# Interface changes in an antibody Fv designed against fungal ergosterol biosynthetic protein 28

The target was fungal ergosterol biosynthetic protein 28: MVLSSSWIPDDGLLPKWLLFVSVLSIFNTAQAYARPLALTRRVYNQAAHEVTPLTSRMFGCWTLVSAVVRLYAAYHIRNPVVFGLLAWTFGIAWVHYFTELFVFRSARLLGPALSPVIVATTSLVWMYSTADYYIGAKAFL

The starting Fv, numbered sequentially along each chain, was: VH: QVQLVQSGAEVKKPGASVKVSCKAFGYTFTDYYMHWVRQAPGQGLEWVGWINPNSGETRYAQKFQGRVTMTRDTSISTAYMELSRLRSDDTAVYYCARALDEILDAFDSWGQGTMVTVSS VL: DIQMTQSPSSVSASVGDRVTIACQASQYTYDEVNWYQQRPGKAPQLLIYADDKLASGVPSRFSGSGSGTDFTLTINSLQPEDFATYYCQQEYYSTLTFGGGTKLEIK

Modelled complex:
Amino acid sequence: MVLSSSWIPDDGLLPKWLLFVSVLSIFNTAQAYARPLALTRRVYNQAAHEVTPLTSRMFGCWTLVSAVVRLYAAYHIRNPVVFGLLAWTFGIAWVHYFTELFVFRSARLLGPALSPVIVATTSLVWMYSTADYYIGAKAFL
Amino acid sequence: QVQLVQSGAEVKKPGASVKVSCKAFGYTFTDYYMHWVRQAPGQGLEWVGWINPNSGETRYAQKFQGRVTMTRDTSISTAYMELSRLRSDDTAVYYCARALDEILDAFDSWGQGTMVTVSS
Amino acid sequence: DIQMTQSPSSVSASVGDRVTIACQASQYTYDEVNWYQQRPGKAPQLLIYADDKLASGVPSRFSGSGSGTDFTLTINSLQPEDFATYYCQQEYYSTLTFGGGTKLEIK
Repeated sequence: MVLSSSWIPDDGLLPKWLLFVSVLSIFNTAQAYARPLALTRRVYNQAAHEVTPLTSRMFGCWTLVSAVVRLYAAYHIRNPVVFGLLAWTFGIAWVHYFTELFVFRSARLLGPALSPVIVATTSLVWMYSTADYYIGAKAFL
Repeated sequence: QVQLVQSGAEVKKPGASVKVSCKAFGYTFTDYYMHWVRQAPGQGLEWVGWINPNSGETRYAQKFQGRVTMTRDTSISTAYMELSRLRSDDTAVYYCARALDEILDAFDSWGQGTMVTVSS
Repeated sequence: DIQMTQSPSSVSASVGDRVTIACQASQYTYDEVNWYQQRPGKAPQLLIYADDKLASGVPSRFSGSGSGTDFTLTINSLQPEDFATYYCQQEYYSTLTFGGGTKLEIK
């Protein structure tokens, strides 16, 4: 399916990135339900025995909620409330994967769980750098 | 260049215990689950249990609950399997095997095997 | 726990033949199947993992397929070194089960 210009956000590169991340996350949710052990155990590879079909579906639900928020933000990036919710989704993901890597040690540092930390960090820095453009510096302060 | 080197063959009497060791080389020992699998002469493969060397947590097949203890020493990258109250039907080759990084249950590296013979 | 039923228990085939080995789980496990090859007197070796992915160094004549509870290992153009015993294996709730094995014999 080729996306039309009316479906692709046109207010900079950040909304396009959010659309991309959202689509990947929706795909990951589908995988968490279809093959509940495969994806989720790769993420939590130091506690793979704690990952059950139920755990994987709950992980999928969390990523779906994040994807929905990010999807809405891609088309409503100039709304300060939506921009703030977007930041929360990356902040929560960052805290989660950081604690699983360094505190609970359910994931190996040089493994798949590092990627979400990099994505969340990059996205938050990008949002900080463009906040003045999208929602104004005084609103952000 | 992953290598698992097991301890030598053992001959035991019924009622005794045996402790088999498995020393790991060529990888970070604590990053991968270690499994134990046995094979009686002329028979198929039978899973005994696993240990997570990072946490020390274990899971055993129901058949071996109460008789097997899996431990490890992370300072020398060595896993151990101890089987107590040995019976003649415990005579088998015991293998250690490393799980793949991303899959709990696929074993990409195997030890050479340790023959444990239980006879009166 | 689950049971893994392999069929046939043995098969005779010639070099160059195509051989198919089946494995059936007693219930759906949400897990993918792994296949091992064991030559006489040797430790088993991983052949196929995650249903259809070849382990390192495994020739492309080996393939795996299946879904749900039914899984197959296929060897295209059998070679002399392929005469061995093959096991399927799956995991359910952190416990593992092997199939009974299929012995592949020459002729």

All structures were predicted, and computation rather than experiment decided whether a change helped, harmed or preserved binding.

Variant 1. Heavy-chain Tyr33His + Trp50Ser replaced two rings that lay against target His49. Tyr33 had also hydrogen-bonded to that histidine's side chain and to the backbone of target Ala48 and His49. Predicted binding was reduced, and the starting design remained the template, the best design so far. No reliable pose emerged, but the smaller side chains probably left His49 less well supported.

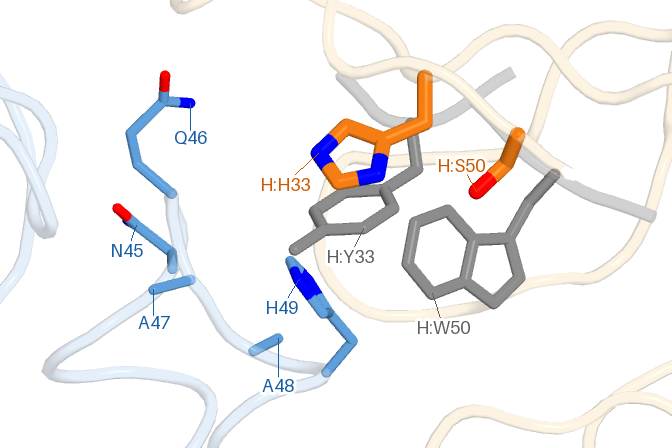
Heavy-chain Tyr33His + Trp50Ser near target Ala48 and His49, with old side chains gray, new ones orange and target residues blue. Only one of the repeated predictions is pictured each time, with dashes for its possible hydrogen bonds; the text counts only contacts that most of the models share.

Variant 2. Heavy-chain Asp31Arg + light-chain Ser94Tyr changed an aspartate salt-bridged to target Arg108 and a serine that touched target His49 and hydrogen-bonded to its backbone. The modelled interaction got much weaker. The complex was too uncertain to interpret, though arginine may have repelled Arg108, and tyrosine may have crowded His49.

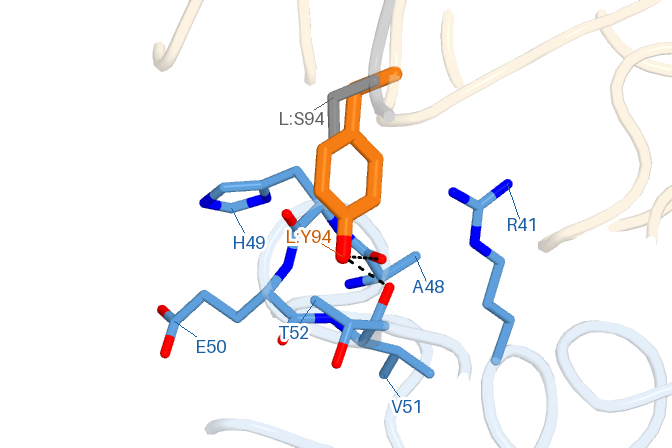
Light-chain Ser94Tyr beside target His49, Glu50 and Thr52.

Variant 3. Heavy-chain Glu102Ser + light-chain Tyr30Glu altered a glutamate resting on target Arg42 and a tyrosine resting on target Pro36 and Pro53. Predicted binding improved, making this the template. Ser102 still touched Arg42, while Glu30 kept the Pro53 contact and added a salt bridge to target Arg57. That charge pair plausibly helped, although neither change was tested alone.

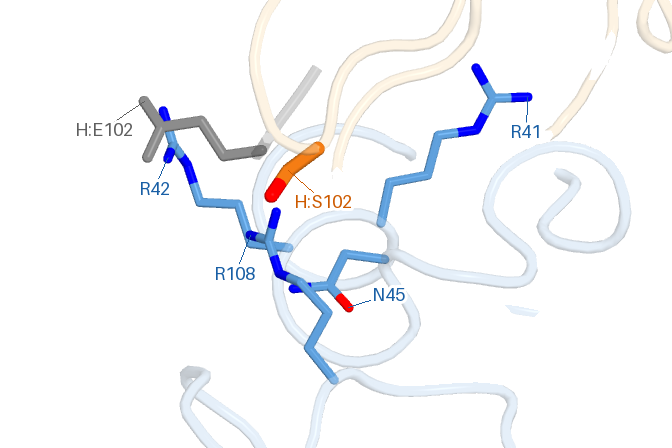
Heavy-chain Glu102Ser with target Arg41, Arg42 and Asn45.

Variant 4. Heavy-chain Ser102Thr + Leu104Thr replaced residues touching target Arg42 and His49, respectively. The result was inferior to the new template by the score. Its contacts could not be assigned with confidence, but threonine, shorter and more polar than leucine, may have covered His49 poorly.

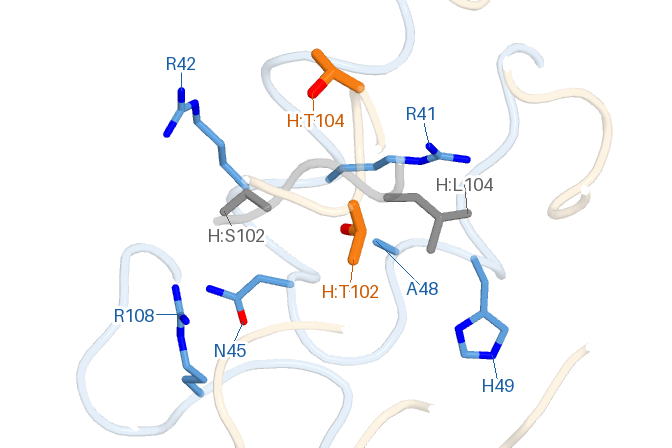
Heavy-chain Ser102Thr + Leu104Thr, laid onto the template's pose, near target Arg42 and His49.

Variant 5. In heavy-chain Asp31Gly + Leu104Tyr, the aspartate had held target Arg108 through a salt bridge and a backbone hydrogen bond, and the leucine had met target His49. The modelled interaction weakened. With no dependable pose, the lost charge and the bulkier ring both remained possible causes.

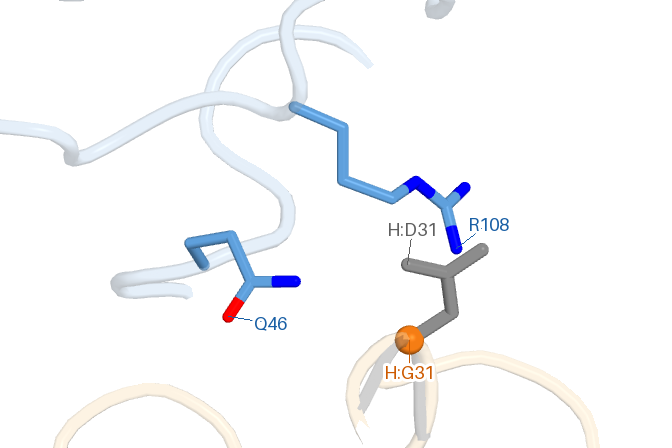
Heavy-chain Asp31Gly, superimposed on the template's pose, with target Gln46 and Arg108.

Variant 6. Heavy-chain Ser102Gln + Leu104Tyr enlarged the side chains lying against target Arg42 and His49. Predicted binding fell. The Fv could not be placed reliably, so crowding around this CDR-H3 loop was only a possible explanation.

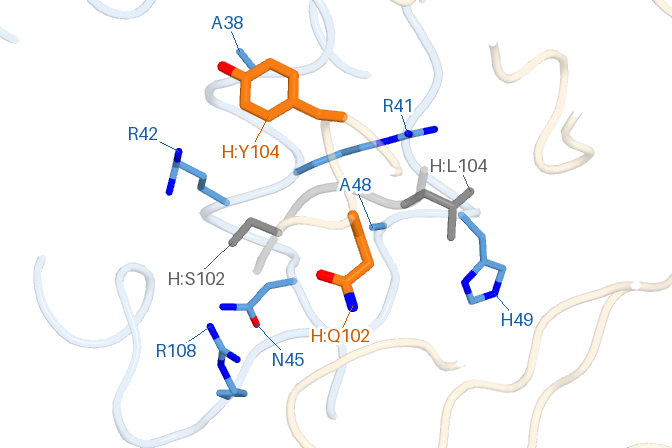
Heavy-chain Ser102Gln + Leu104Tyr, overlaid on the template's pose, with target Arg41, Arg42 and His49.

Variant 7. Heavy-chain Thr30Ala + Asp31Thr changed neighbours in CDR-H1. The backbone of Thr30 had hydrogen-bonded to target Gln46, and Asp31 had paired with target Arg108. By the score, this variant was far inferior, and its pose was uncertain. Because alanine can make the same backbone bond, losing the acid seemed the likelier cause.

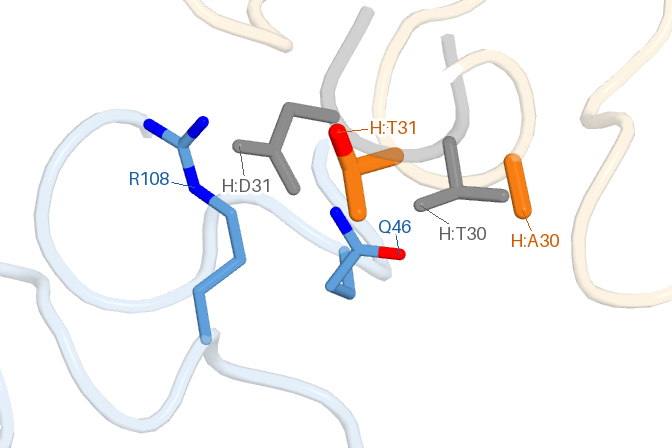
Heavy-chain Thr30Ala + Asp31Thr beside target Gln46 and Arg108.

Variant 8. Heavy-chain Asp31Glu + light-chain Glu32Asn altered the salt-bridge partners of target Arg108 and Arg35, respectively. Predicted binding was greatly reduced, and no trustworthy pose was found. Asparagine removed one charge, while glutamate kept the other but may have been too long to position it well.

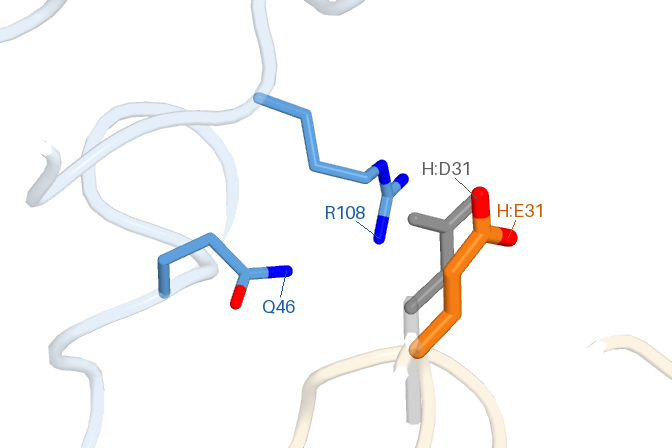
Heavy-chain Asp31Glu with target Gln46 and Arg108.

Variant 9. Heavy-chain Asp31Asn + Ser102Pro replaced the acid paired with target Arg108 and the serine against target Arg42. The modelled interaction got weaker. In a shifted pose, Asn31 kept only its backbone hydrogen bond to Arg108, and Pro102 touched target Asn45 instead of Arg42. Contacts gained elsewhere apparently did not offset the losses, which included the salt bridge.

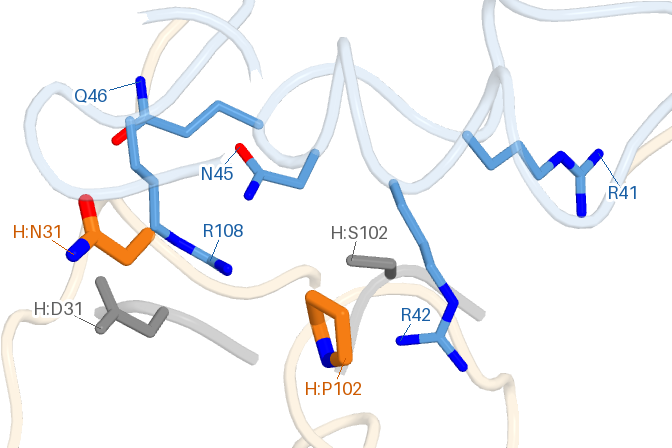
Heavy-chain Asp31Asn + Ser102Pro near target Arg42, Asn45 and Arg108.

Variant 10. Heavy-chain Ser102Gly + light-chain Asp31Asn changed residues in contact with target Arg42 and Leu37, respectively. This variant was superior by the score and became the template. Gly102 only grazed target Arg41 and Arg42, as Asn31 did target Leu37 and Pro53, so these contacts did not explain the gain. A new salt bridge from light-chain Asp52 to target Arg35 may have contributed, although positively charged light-chain Lys53 also came near that arginine.

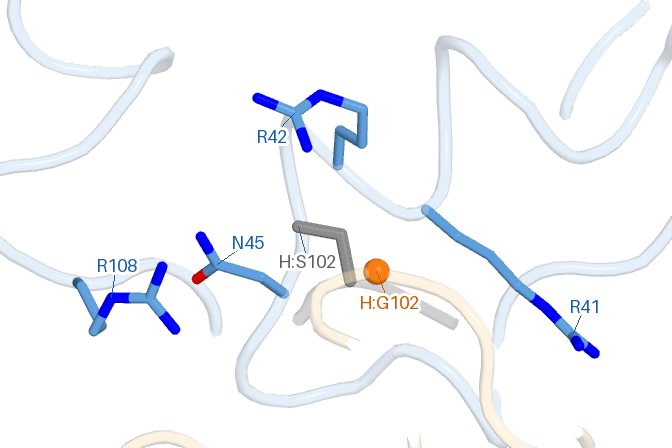
Heavy-chain Ser102Gly beside target Arg41 and Arg42.

Variant 11. Heavy-chain Tyr33Ile + light-chain Lys53Asn replaced the tyrosine that touched and hydrogen-bonded to target Ala48 and His49, and the lysine near target Arg35. Predicted binding dropped sharply. The pose was unresolved, but any relief of charge repulsion was probably outweighed by losing the tyrosine's ring and hydroxyl.

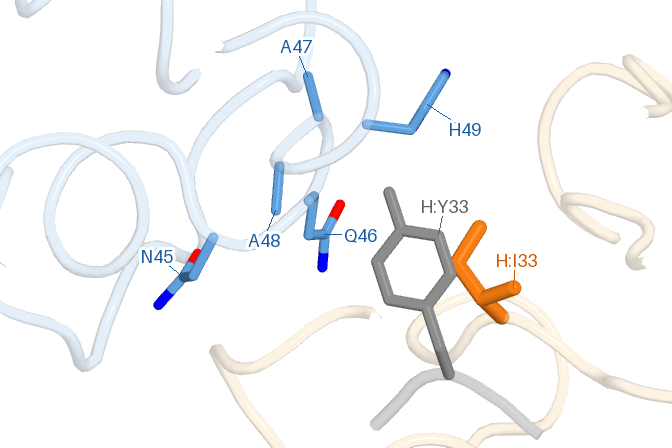
Heavy-chain Tyr33Ile with target Ala48 and His49.

Variant 12. Heavy-chain Trp50Asn + light-chain Asn31Ile exchanged a ring lying against target His49 and an amide just brushing target Leu37 and Pro53. The pair proved inferior by the score. Ile31 settled against Leu37 and Pro53, but Asn50 made no consistent contact, and heavy-chain Tyr33 lost its packing against His49. The losses around the histidine likely exceeded any hydrophobic gain.

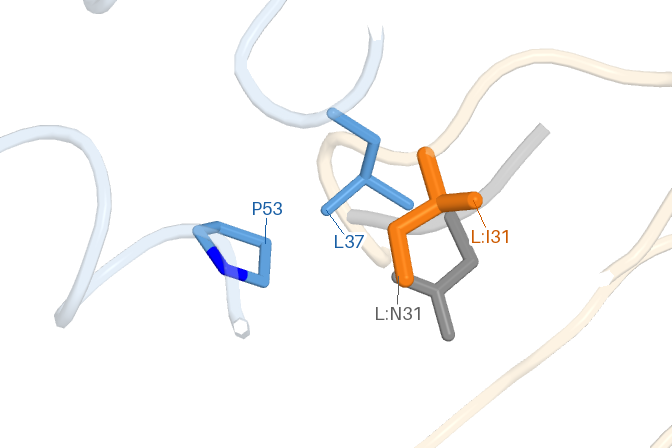
Light-chain Asn31Ile facing target Leu37 and Pro53.

Variant 13. Heavy-chain Glu57Tyr + light-chain Asn31Tyr introduced two tyrosines. Glu57 had touched and hydrogen-bonded to target His49 while sitting near target Glu50, and Asn31 had skimmed target Leu37 and Pro53. The modelled interaction became much stronger, and both changes entered the template. Tyr31 lay against Leu37 and Pro53, whereas Tyr57 hardly reached His49. Covering the nonpolar patch and removing repulsion from Glu50 could each have contributed.

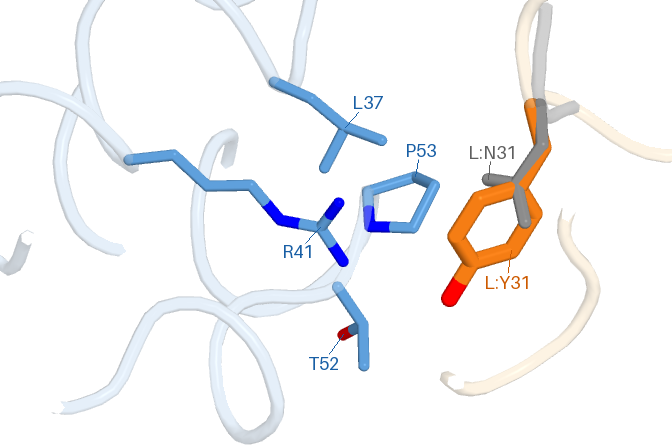
Light-chain Asn31Tyr with target Leu37, Thr52 and Pro53.

Variant 14. Heavy-chain Tyr33Asp + Tyr57Phe changed the tyrosine hydrogen-bonded to target Ala48 and His49 and the one at the fringe of His49. A large reduction in predicted binding followed. Neither new residue kept a stable contact. Since Tyr57 had touched so little, losing Tyr33 was probably the greater cost.

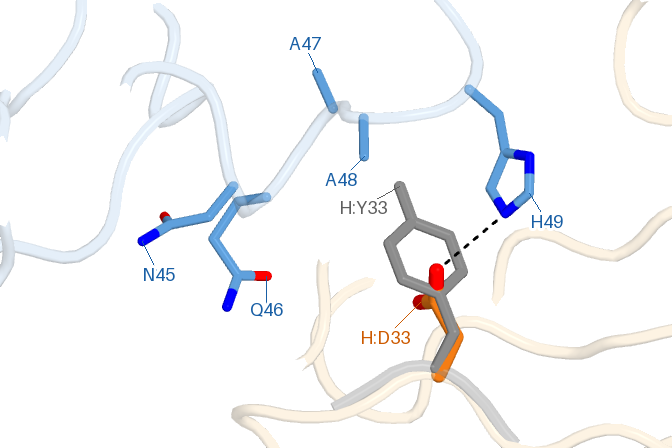
Heavy-chain Tyr33Asp near target Gln46, Ala48 and His49.

Variant 15. Heavy-chain Asp31Gln + light-chain Glu32Trp replaced the acids paired with target Arg108 and Arg35. The modelled interaction was weaker than the template's. Gln31 still leaned on Arg108, and Trp32 met target Leu37 and Ala38, but both salt bridges were gone. Packing apparently could not substitute for them.

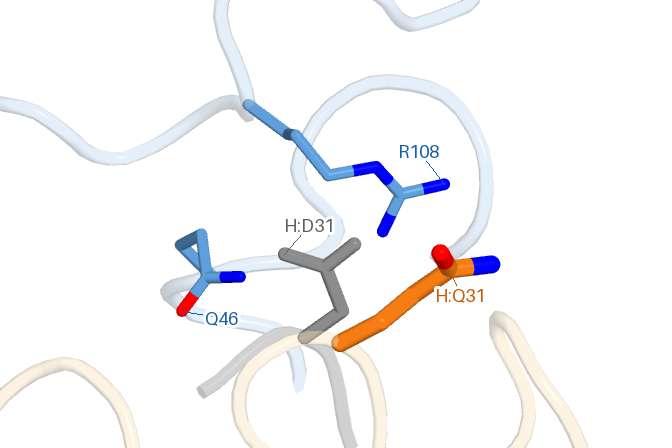
Heavy-chain Asp31Gln beside target Gln46 and Arg108.

The best design overall was variant 13: VH: QVQLVQSGAEVKKPGASVKVSCKAFGYTFTDYYMHWVRQAPGQGLEWVGWINPNSGYTRYAQKFQGRVTMTRDTSISTAYMELSRLRSDDTAVYYCARALDGILDAFDSWGQGTMVTVSS VL: DIQMTQSPSSVSASVGDRVTIACQASQYTEYEVNWYQQRPGKAPQLLIYADDKLASGVPSRFSGSGSGTDFTLTINSLQPEDFATYYCQQEYYSTLTFGGGTKLEIK

It differed from the start by heavy-chain Glu57Tyr + Glu102Gly and light-chain Tyr30Glu + Asp31Tyr. It was far superior to the start by the score, and its interface was predicted with confidence.

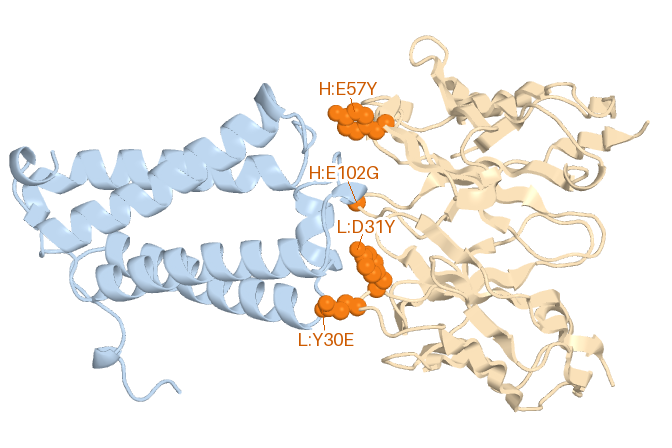
The final complex, with the target pale blue, the binder pale orange and the side chains that differ from the start as orange spheres.

Because changes always came in pairs, the preference at each position remained an inference. The predictions favored acids facing the target's arginines: heavy-chain Asp31 and Asp101 at Arg108, and light-chain Glu30 at Arg57, Glu32 and Asp52 at Arg35, and Glu91 at Arg41. Around target His49, they favored the rings of heavy-chain Tyr33 and Trp50, the former also supplying hydrogen bonds, along with aliphatic heavy-chain Leu104 and small light-chain Ser94. They also favored a light-chain tyrosine at 31 over target Leu37 and Pro53, and glycine or serine at heavy-chain 102.

The predictions argued against replacing heavy-chain Asp31, even with glutamate, against neutralizing light-chain Glu32, and against disturbing the close packing around target His49. More tentatively, they disfavored an acid at heavy-chain 57, beside target Glu50.